Engineer: The nanobody covers a patch of strands and neighboring loops on a bacterial DUF192 domain-containing protein.

The target sequence is: MARLLTVINETRGVVLGRQIEVAATFWARAKGLLGRRGLEEGGGLLLYPCSAIHSFGMRFEFDALYLDRHYRVVHVVDRMPPNRLGRSVWRVFAVLELPAGTAAATGTAVGDQLAVRWGTNPTAFE

The starting nanobody is: QVQLQESGGGLVQPGGSLRLSCAASGTNLEDGLTGWYRQAPGKERELVASILGPDTTDYAESVEGRFTISRDNVKNTLYLQMNSLKPEDTAMYYCRDITRDSWGQGTQVTVSS

This is the structural model for those sequences.
């Protein structure tokens, strides 16, 4: 069982999700969200390190927040459809994938500062 | 190729402090998930502390409040400040670049009167 993150948009004072998974190894990043039917509310995936994404083989839309090394939002992809190549953006170091519509619902925009914290899950990544 | 070299271990009395260092080459520690593991005699290796990105830190319950993980990005060095040491903290301590699945050789910490 993987440890889960809570990600907060500190600029807006809102939680983006509390059940966010981490892809920090080569294989976890390569897998991404492939094989899933969707993301539950409060779910998501943080790809770290990551500078670009694609949605080939995906079965659902998702939001993508492109982040710099300090978790600042530098690009927002609202409702990325399946089977697309993501935009390359300078100084992107991580990508946070969220349920489609999360950015709009929270007012999350370029320039916003995020906080990323581990949850209270005693079962560490394996 | 990634190389991780730990230092700072030793013998210390209960209640004492040590600071472990892990100098890295062939990788940028800022660009991944990194941490400290320990293995006590007869036990499995366990995660003690980790840091992801700028400030996403985590600690094993047994060390929270006593140990602090940090990183110097200029020196590309990971640290573990260990305070209020107890005999049960006696173990071989390992630095790991979890993202790249690379391990250091380990440094021994022994807490004994």
């Amino acid at each position: 069982m993987a440890r889960l993150l809570t990600v907060i948009n500190e600029t807006r004072g809102v939680v983006l999700g509390r059940q966010i998974e981490v892809a920090a190894t080569f294989w976890a990043r390569a897998k991404g969200l492939l094989g899933r039917r969707g993301l539950e509310e409060g779910g998501g995936l943080l790809l770290y390190p990551c500078s670009a994404i694609h949605s080939f083989g995906m079965r659902f839309e998702f939001d993508a927040l492109y982040l710099d090394r300090h978790y600042r939002v530098v690009h927002v992809v609202d409702r990325m459809p399946p089977n697309r190549l993501g935009r390359s953006v300078w100084r992107v170091f991580a990508v946070l994938e969220l349920p489609a519509g999360t950015a709009a619902a929270t007012g999350t925009a370029v320039g916003d500062q995020l906080a990323v914290r581990w949850g209270t899950n005693p079962t560490a990544f394996e | 190729q990634v190389q991780l070299q730990e230092s700072g271990g030793g013998l210390v009395q209960p209640g004492g402090s040590l600071r472990l260092s892990c100098a890295a080459s062939g990788t940028n520690l800022e660009d991944g998930l990194t941490g400290w593991y320990r293995q006590a005699p007869g036990k499995e290796r366990e995660l003690v502390a980790s840091i992801l990105g700028p400030d996403t830190t985590d600690y094993a319950e047994s060390v929270e409040g006593r140990f602090t993980i940090s990183r110097d990005n200029v020196k590309n060095t990971l640290y573990l400040q260990m305070n209020s040491l107890k005999p049960e903290d006696t173990a071989m301590y390992y630095c790991r670049d979890i993202t790249r699945d690379s391990w250091g050789q380990g440094t021994q910490v022994t807490v004994s009167s």

Numbering runs sequentially along each chain, not by an antibody scheme. What does that surface offer?

Analyst: Aromatic side chains, including the target's Y48, Y71, F93, W118 and F125, alongside positively charged R3 and R69. The binder meets them with all three CDR loops and framework residue L47. Every structure and binding effect here is computed, not measured.

Engineer: Take the binder mutations E30I in CDR1 and G53H in CDR2.

Analyst: Predicted affinity is far lower. E30 lies against the target's R69, with its backbone hydrogen-bonded to Y48, while G53 only grazes Y48 and Y71. The variant has no reliable pose, so I can only infer that histidine is too bulky or that isoleucine suits the arginine poorly.

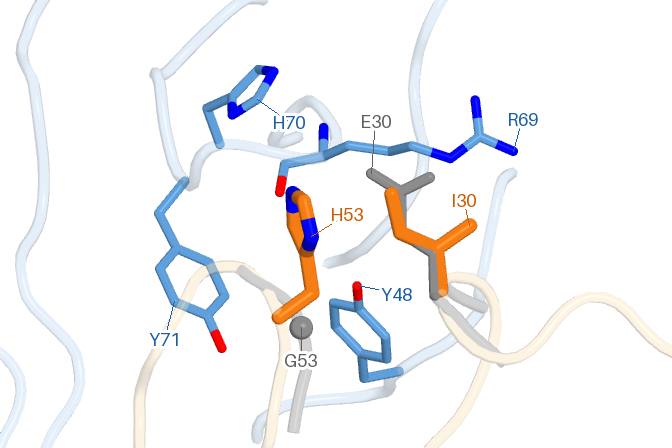
G53H and E30I overlaid on the earlier pose near target Y48, R69, H70 and Y71, with old side chains gray, new ones orange and target residues blue. Only one of the repeated predictions is pictured each time, with dashes for its possible hydrogen bonds; the text goes by what most predictions agree on, which may be fewer bonds.

Engineer: What about N28D and D31L, both in CDR1?

Analyst: This variant is predicted to bind more tightly, and it becomes the best design so far. L31 gives up the aspartate's salt bridge to the target's R69, keeps its contact with F93 and adds P49, both natural partners for leucine. Binder E30 now forms a salt bridge with R69 instead. Position 28 goes from brushing R69 to no lasting contact. Better nonpolar packing is a plausible cause, though neither mutation is tested alone.

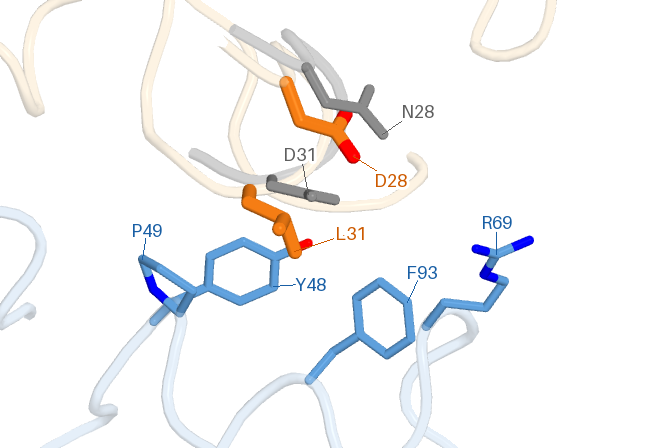
D31L and N28D with target Y48, P49, R69 and F93.

Engineer: With those carried forward, how do E30W and, in CDR2, D58F fare?

Analyst: They are predicted to destabilize the complex greatly. W30 keeps the backbone bond to the target's Y48 and touches R69 and F93, and F58 still rests on W118. But the salt bridges from E30 to R69 and D58 to R3 vanish, and the rings find no new partners to compensate.

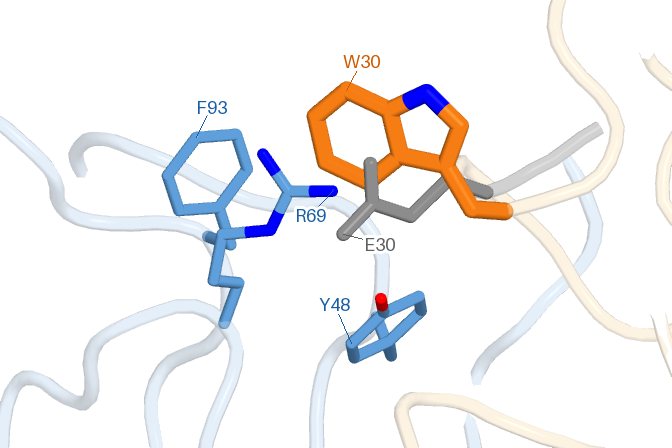
E30W beside target Y48, R69 and F93.

Engineer: And P54G in CDR2 with T99S in CDR3?

Analyst: Binding is predicted to be much weaker, with no dependable pose. P54 nestles against the target's R69, H70 and Y71, while T99 touches A24 and hydrogen-bonds to its backbone. Glycine removes the proline's ring and rigidity, and serine lacks threonine's methyl; either could matter.

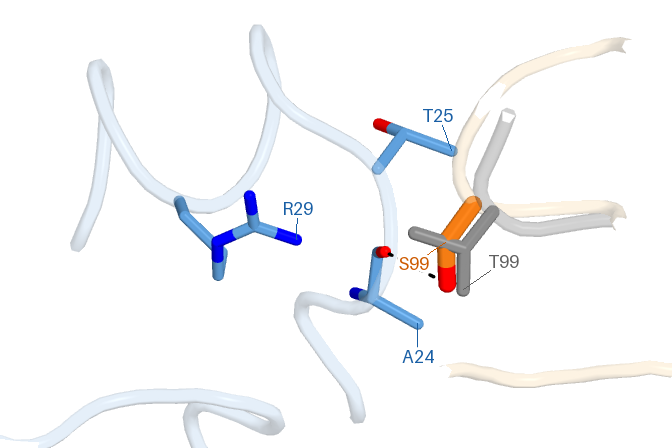
T99S near target A24, T25 and R29.

Engineer: Suppose the mutations are D58Y and T99N.

Analyst: Predicted affinity drops sharply. Y58 stays on the target's W118 without the salt bridge to R3. N99 preserves the hydrogen bond to the A24 backbone but loses the packing there. Keeping that bond is evidently not enough to protect this pair.

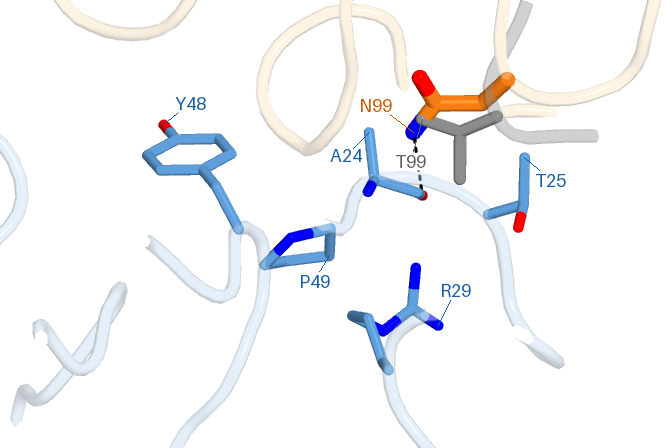
T99N among target A24, T25, R29, Y48 and P49.

Engineer: What happens with S50G and Y59L in CDR2?

Analyst: The pair is predicted to destabilize the complex severely. Neither original residue touches the target consistently, and the variant cannot be placed with confidence, so contacts do not explain the result.

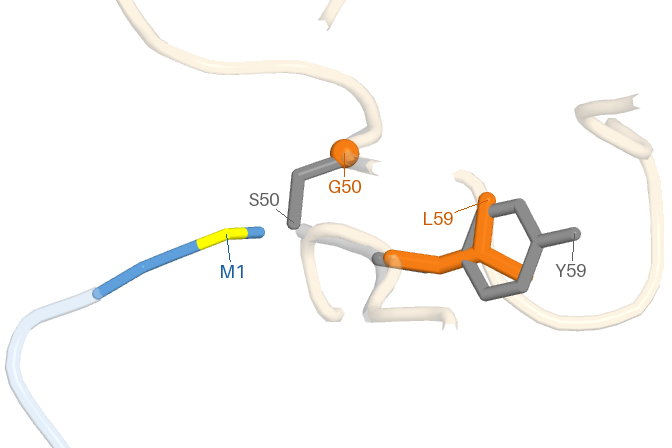
S50G and Y59L overlaid on the earlier pose, with target M1.

Engineer: How about L31D together with D58N?

Analyst: That variant is predicted to bind far more weakly. D31 regains its salt bridge to the target's R69 and stays on F93, but loses P49. N58 touches W118 and P122 but, being neutral, forms no salt bridge with R3. Added packing of binder E30 on R69 and T56 on R117 does not make up the difference. This fits a preference for leucine at 31 without isolating it.

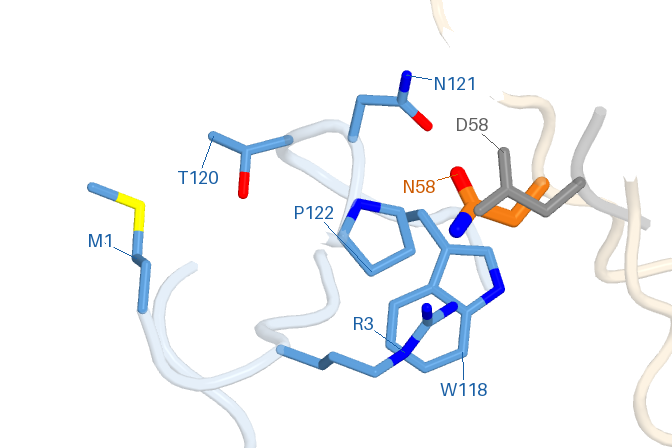
D58N near target R3, W118, N121 and P122.

Engineer: Consider L52W and Y59R, both in CDR2.

Analyst: Predicted affinity is much lower, and the pose is uncertain. L52 sits against the target's Y48 and bonds to Y71 through its backbone, so tryptophan may overfill that space. Y59 has no stable contact to lose, and the arginine's part is unclear.

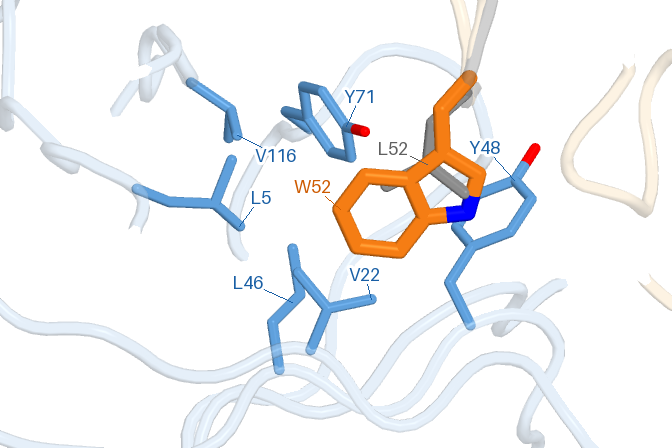
L52W among target L5, V22, L46, Y48, Y71 and V116.

Engineer: What do E30R and P54E do?

Analyst: They are predicted to weaken binding greatly, and no trustworthy pose emerges. R30 would put a positive charge where glutamate pairs with the target's R69. E54 would replace the compact ring against R69, H70 and Y71 with a flexible, charged chain.

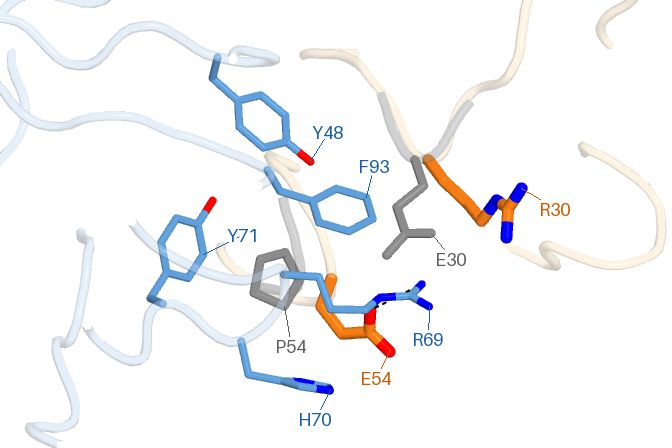
E30R and P54E with target Y48, R69, H70, Y71 and F93.

Engineer: And S50T with L52P?

Analyst: A large destabilization is predicted, without a settled pose. S50 has no persistent target contact. Proline at 52 restricts the backbone and has no amide hydrogen, so it could disturb both the bond to the target's Y71 and the leucine's fit against Y48.

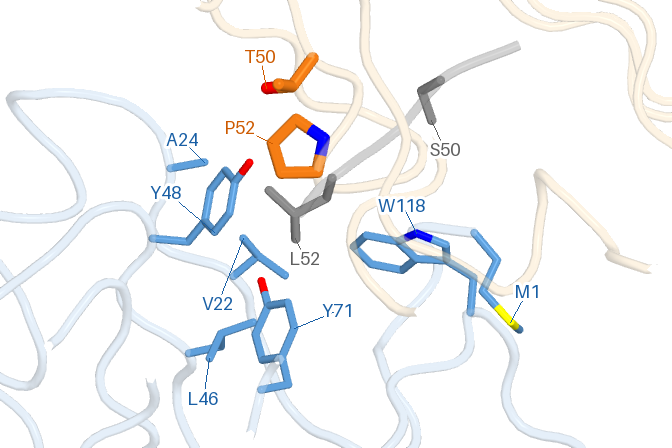
L52P and S50T near target V22, L46, Y48 and Y71.

Engineer: Take P54A and D58G.

Analyst: The variant is predicted to bind much more weakly and has no clear placement. Alanine offers less surface to the target's R69, H70 and Y71, and glycine leaves no side chain for R3 or W118. Both could also loosen CDR2.

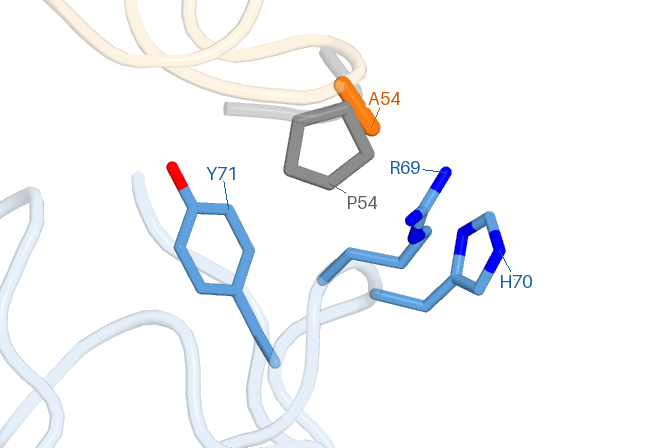
P54A beside target R69, H70 and Y71.

Engineer: What if E30R is paired with S50R?

Analyst: Predicted affinity falls a long way, and the pose is unresolved. Repulsion between R30 and the target's R69 would fit both variants carrying that mutation. However, a long charged chain replacing little S50 could be disruptive too.

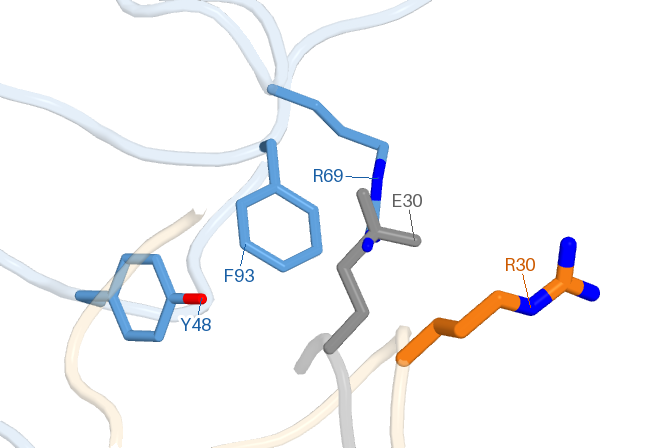
E30R near target Y48, R69 and F93.

Engineer: How does P54D with T99Q compare?

Analyst: It is predicted to be far less stable as a complex, again with no reliable pose. Aspartate might seem a partner for the target's R69, but it sacrifices the proline's packing. Glutamine may be too long to reproduce threonine's close fit at A24.

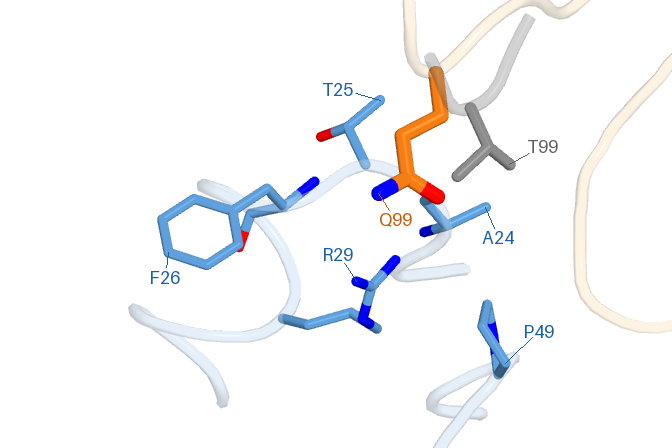
T99Q overlaid on the earlier pose near target A24, T25, F26, R29 and P49.

Engineer: What about E30Q and L31V?

Analyst: Predicted affinity is lower. Q30 retains the backbone bond to the target's Y48 and still contacts R69, but a neutral hydrogen bond replaces the salt bridge. V31 still reaches P49 and F93, while binder T56 gains contact with R117 and T99 with P49. The lost charge or the shorter nonpolar side chain could account for the decline.

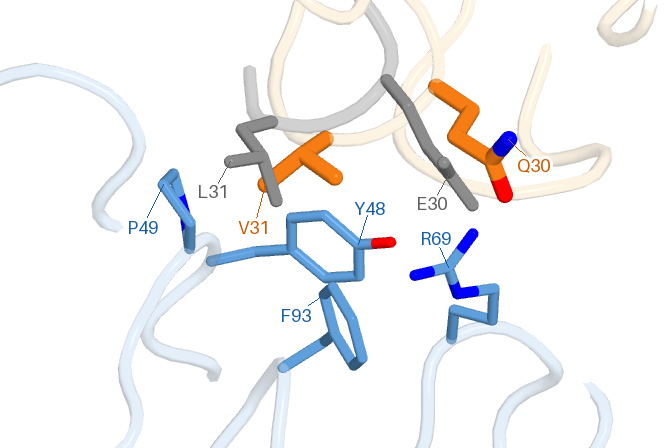
E30Q and L31V with target Y48, P49, R69 and F93.

Engineer: And P54L with T56W in CDR2?

Analyst: These are predicted to destabilize the complex heavily, leaving no credible pose. T56 hydrogen-bonds to the target's Y71 and the V116 backbone while lying against V116 and W118. Tryptophan lacks that hydroxyl and is much larger, and leucine may not match the proline's fit at Y71.

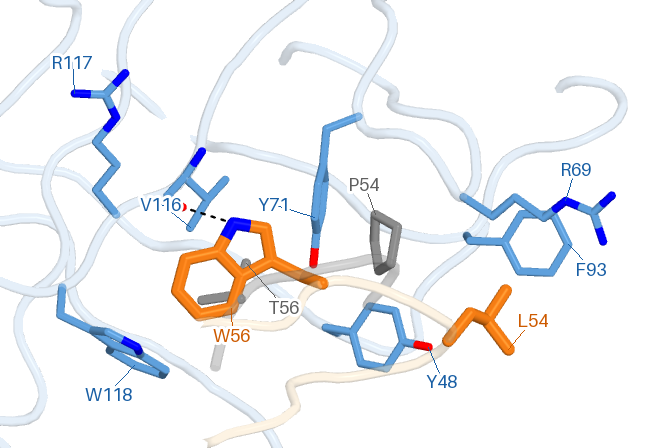
T56W and P54L near target R69, Y71, V116, R117 and W118.

Engineer: Consider G53S with I98A in CDR3.

Analyst: Binding is predicted to be weaker. Unlike the glycine, S53 packs against the target's Y48 and makes a backbone bond to Y71. Binder L52 loses those same interactions and meets L5 and V22 instead, and E30 loses its backbone bond to Y48. L31 picks up Y48, and A98 touches A24 where isoleucine only skimmed T25. The new contacts seem to come at the price of shifting established ones.

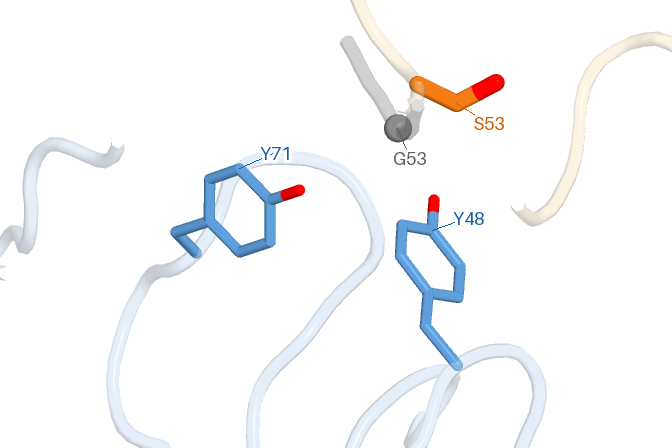
G53S beside target Y48 and Y71.

Engineer: What comes of D58S and Y59N?

Analyst: They are predicted to stabilize the complex, giving a new best design so far. S58 leaves the target's R3 and W118 for N121 and P122. N59 makes a backbone hydrogen bond to N121, where tyrosine had no steady contact. Binder L47 also gains T123 and F125, and S50 gains F125. The smaller polar residues may let this target loop settle against the nanobody, though their contributions cannot be separated. The R3 salt bridge is therefore dispensable here, and its loss alone may not explain the earlier results at 58.

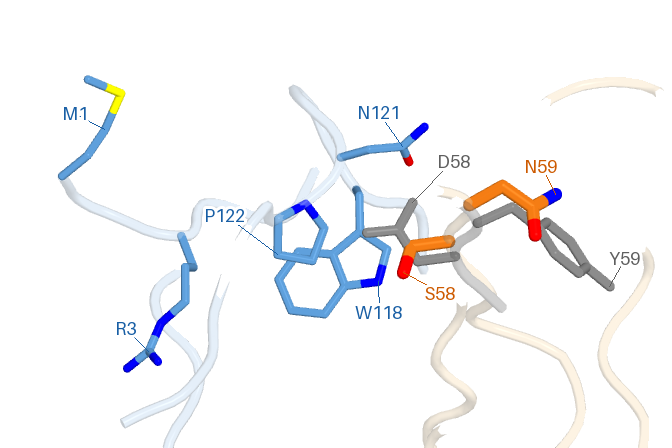
D58S and Y59N with target R3, W118, N121 and P122.

Engineer: Which design is best overall?

Analyst: That one, carrying N28D, D31L, D58S and Y59N. Its predicted affinity is far higher than the starting design's, with moderate confidence in the modelled interface.

Its sequence is: QVQLQESGGGLVQPGGSLRLSCAASGTDLELGLTGWYRQAPGKERELVASILGPDTTSNAESVEGRFTISRDNVKNTLYLQMNSLKPEDTAMYYCRDITRDSWGQGTQVTVSS

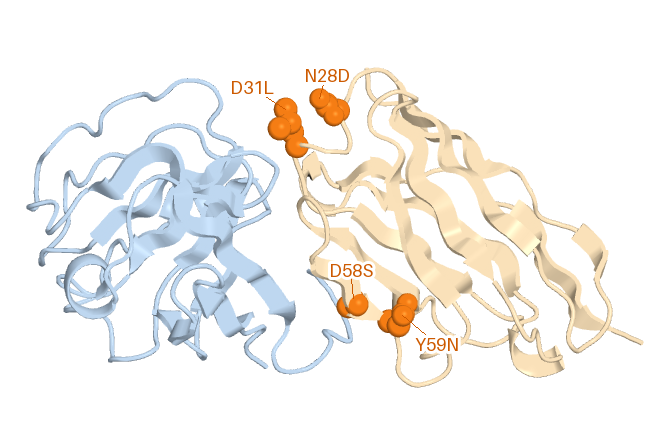
The whole final complex, with the target pale blue, the binder pale orange and side chains that differ from the start as orange spheres.

Engineer: So what does this target want from a binder?

Analyst: In CDR1, the predictions favor glutamate at 30 facing the target's R69 and leucine at 31 against P49 and F93. In CDR2, they favor leucine at 52 on Y48, glycine at 53, proline at 54 against R69, H70 and Y71, and threonine at 56 bonding to Y71 and V116. Serine at 58 with asparagine at 59 suits the loop around N121. Binder L33, L47, S50 and I98 gather around the target's F125, and T99 offers A24 both a hydroxyl and close packing.

They disfavor removing or reversing the charge at 30, replacing the proline at 54, and putting bulky aromatics at 52, 56 or 58. Since the mutations all come in pairs, these preferences are inferences about individual positions.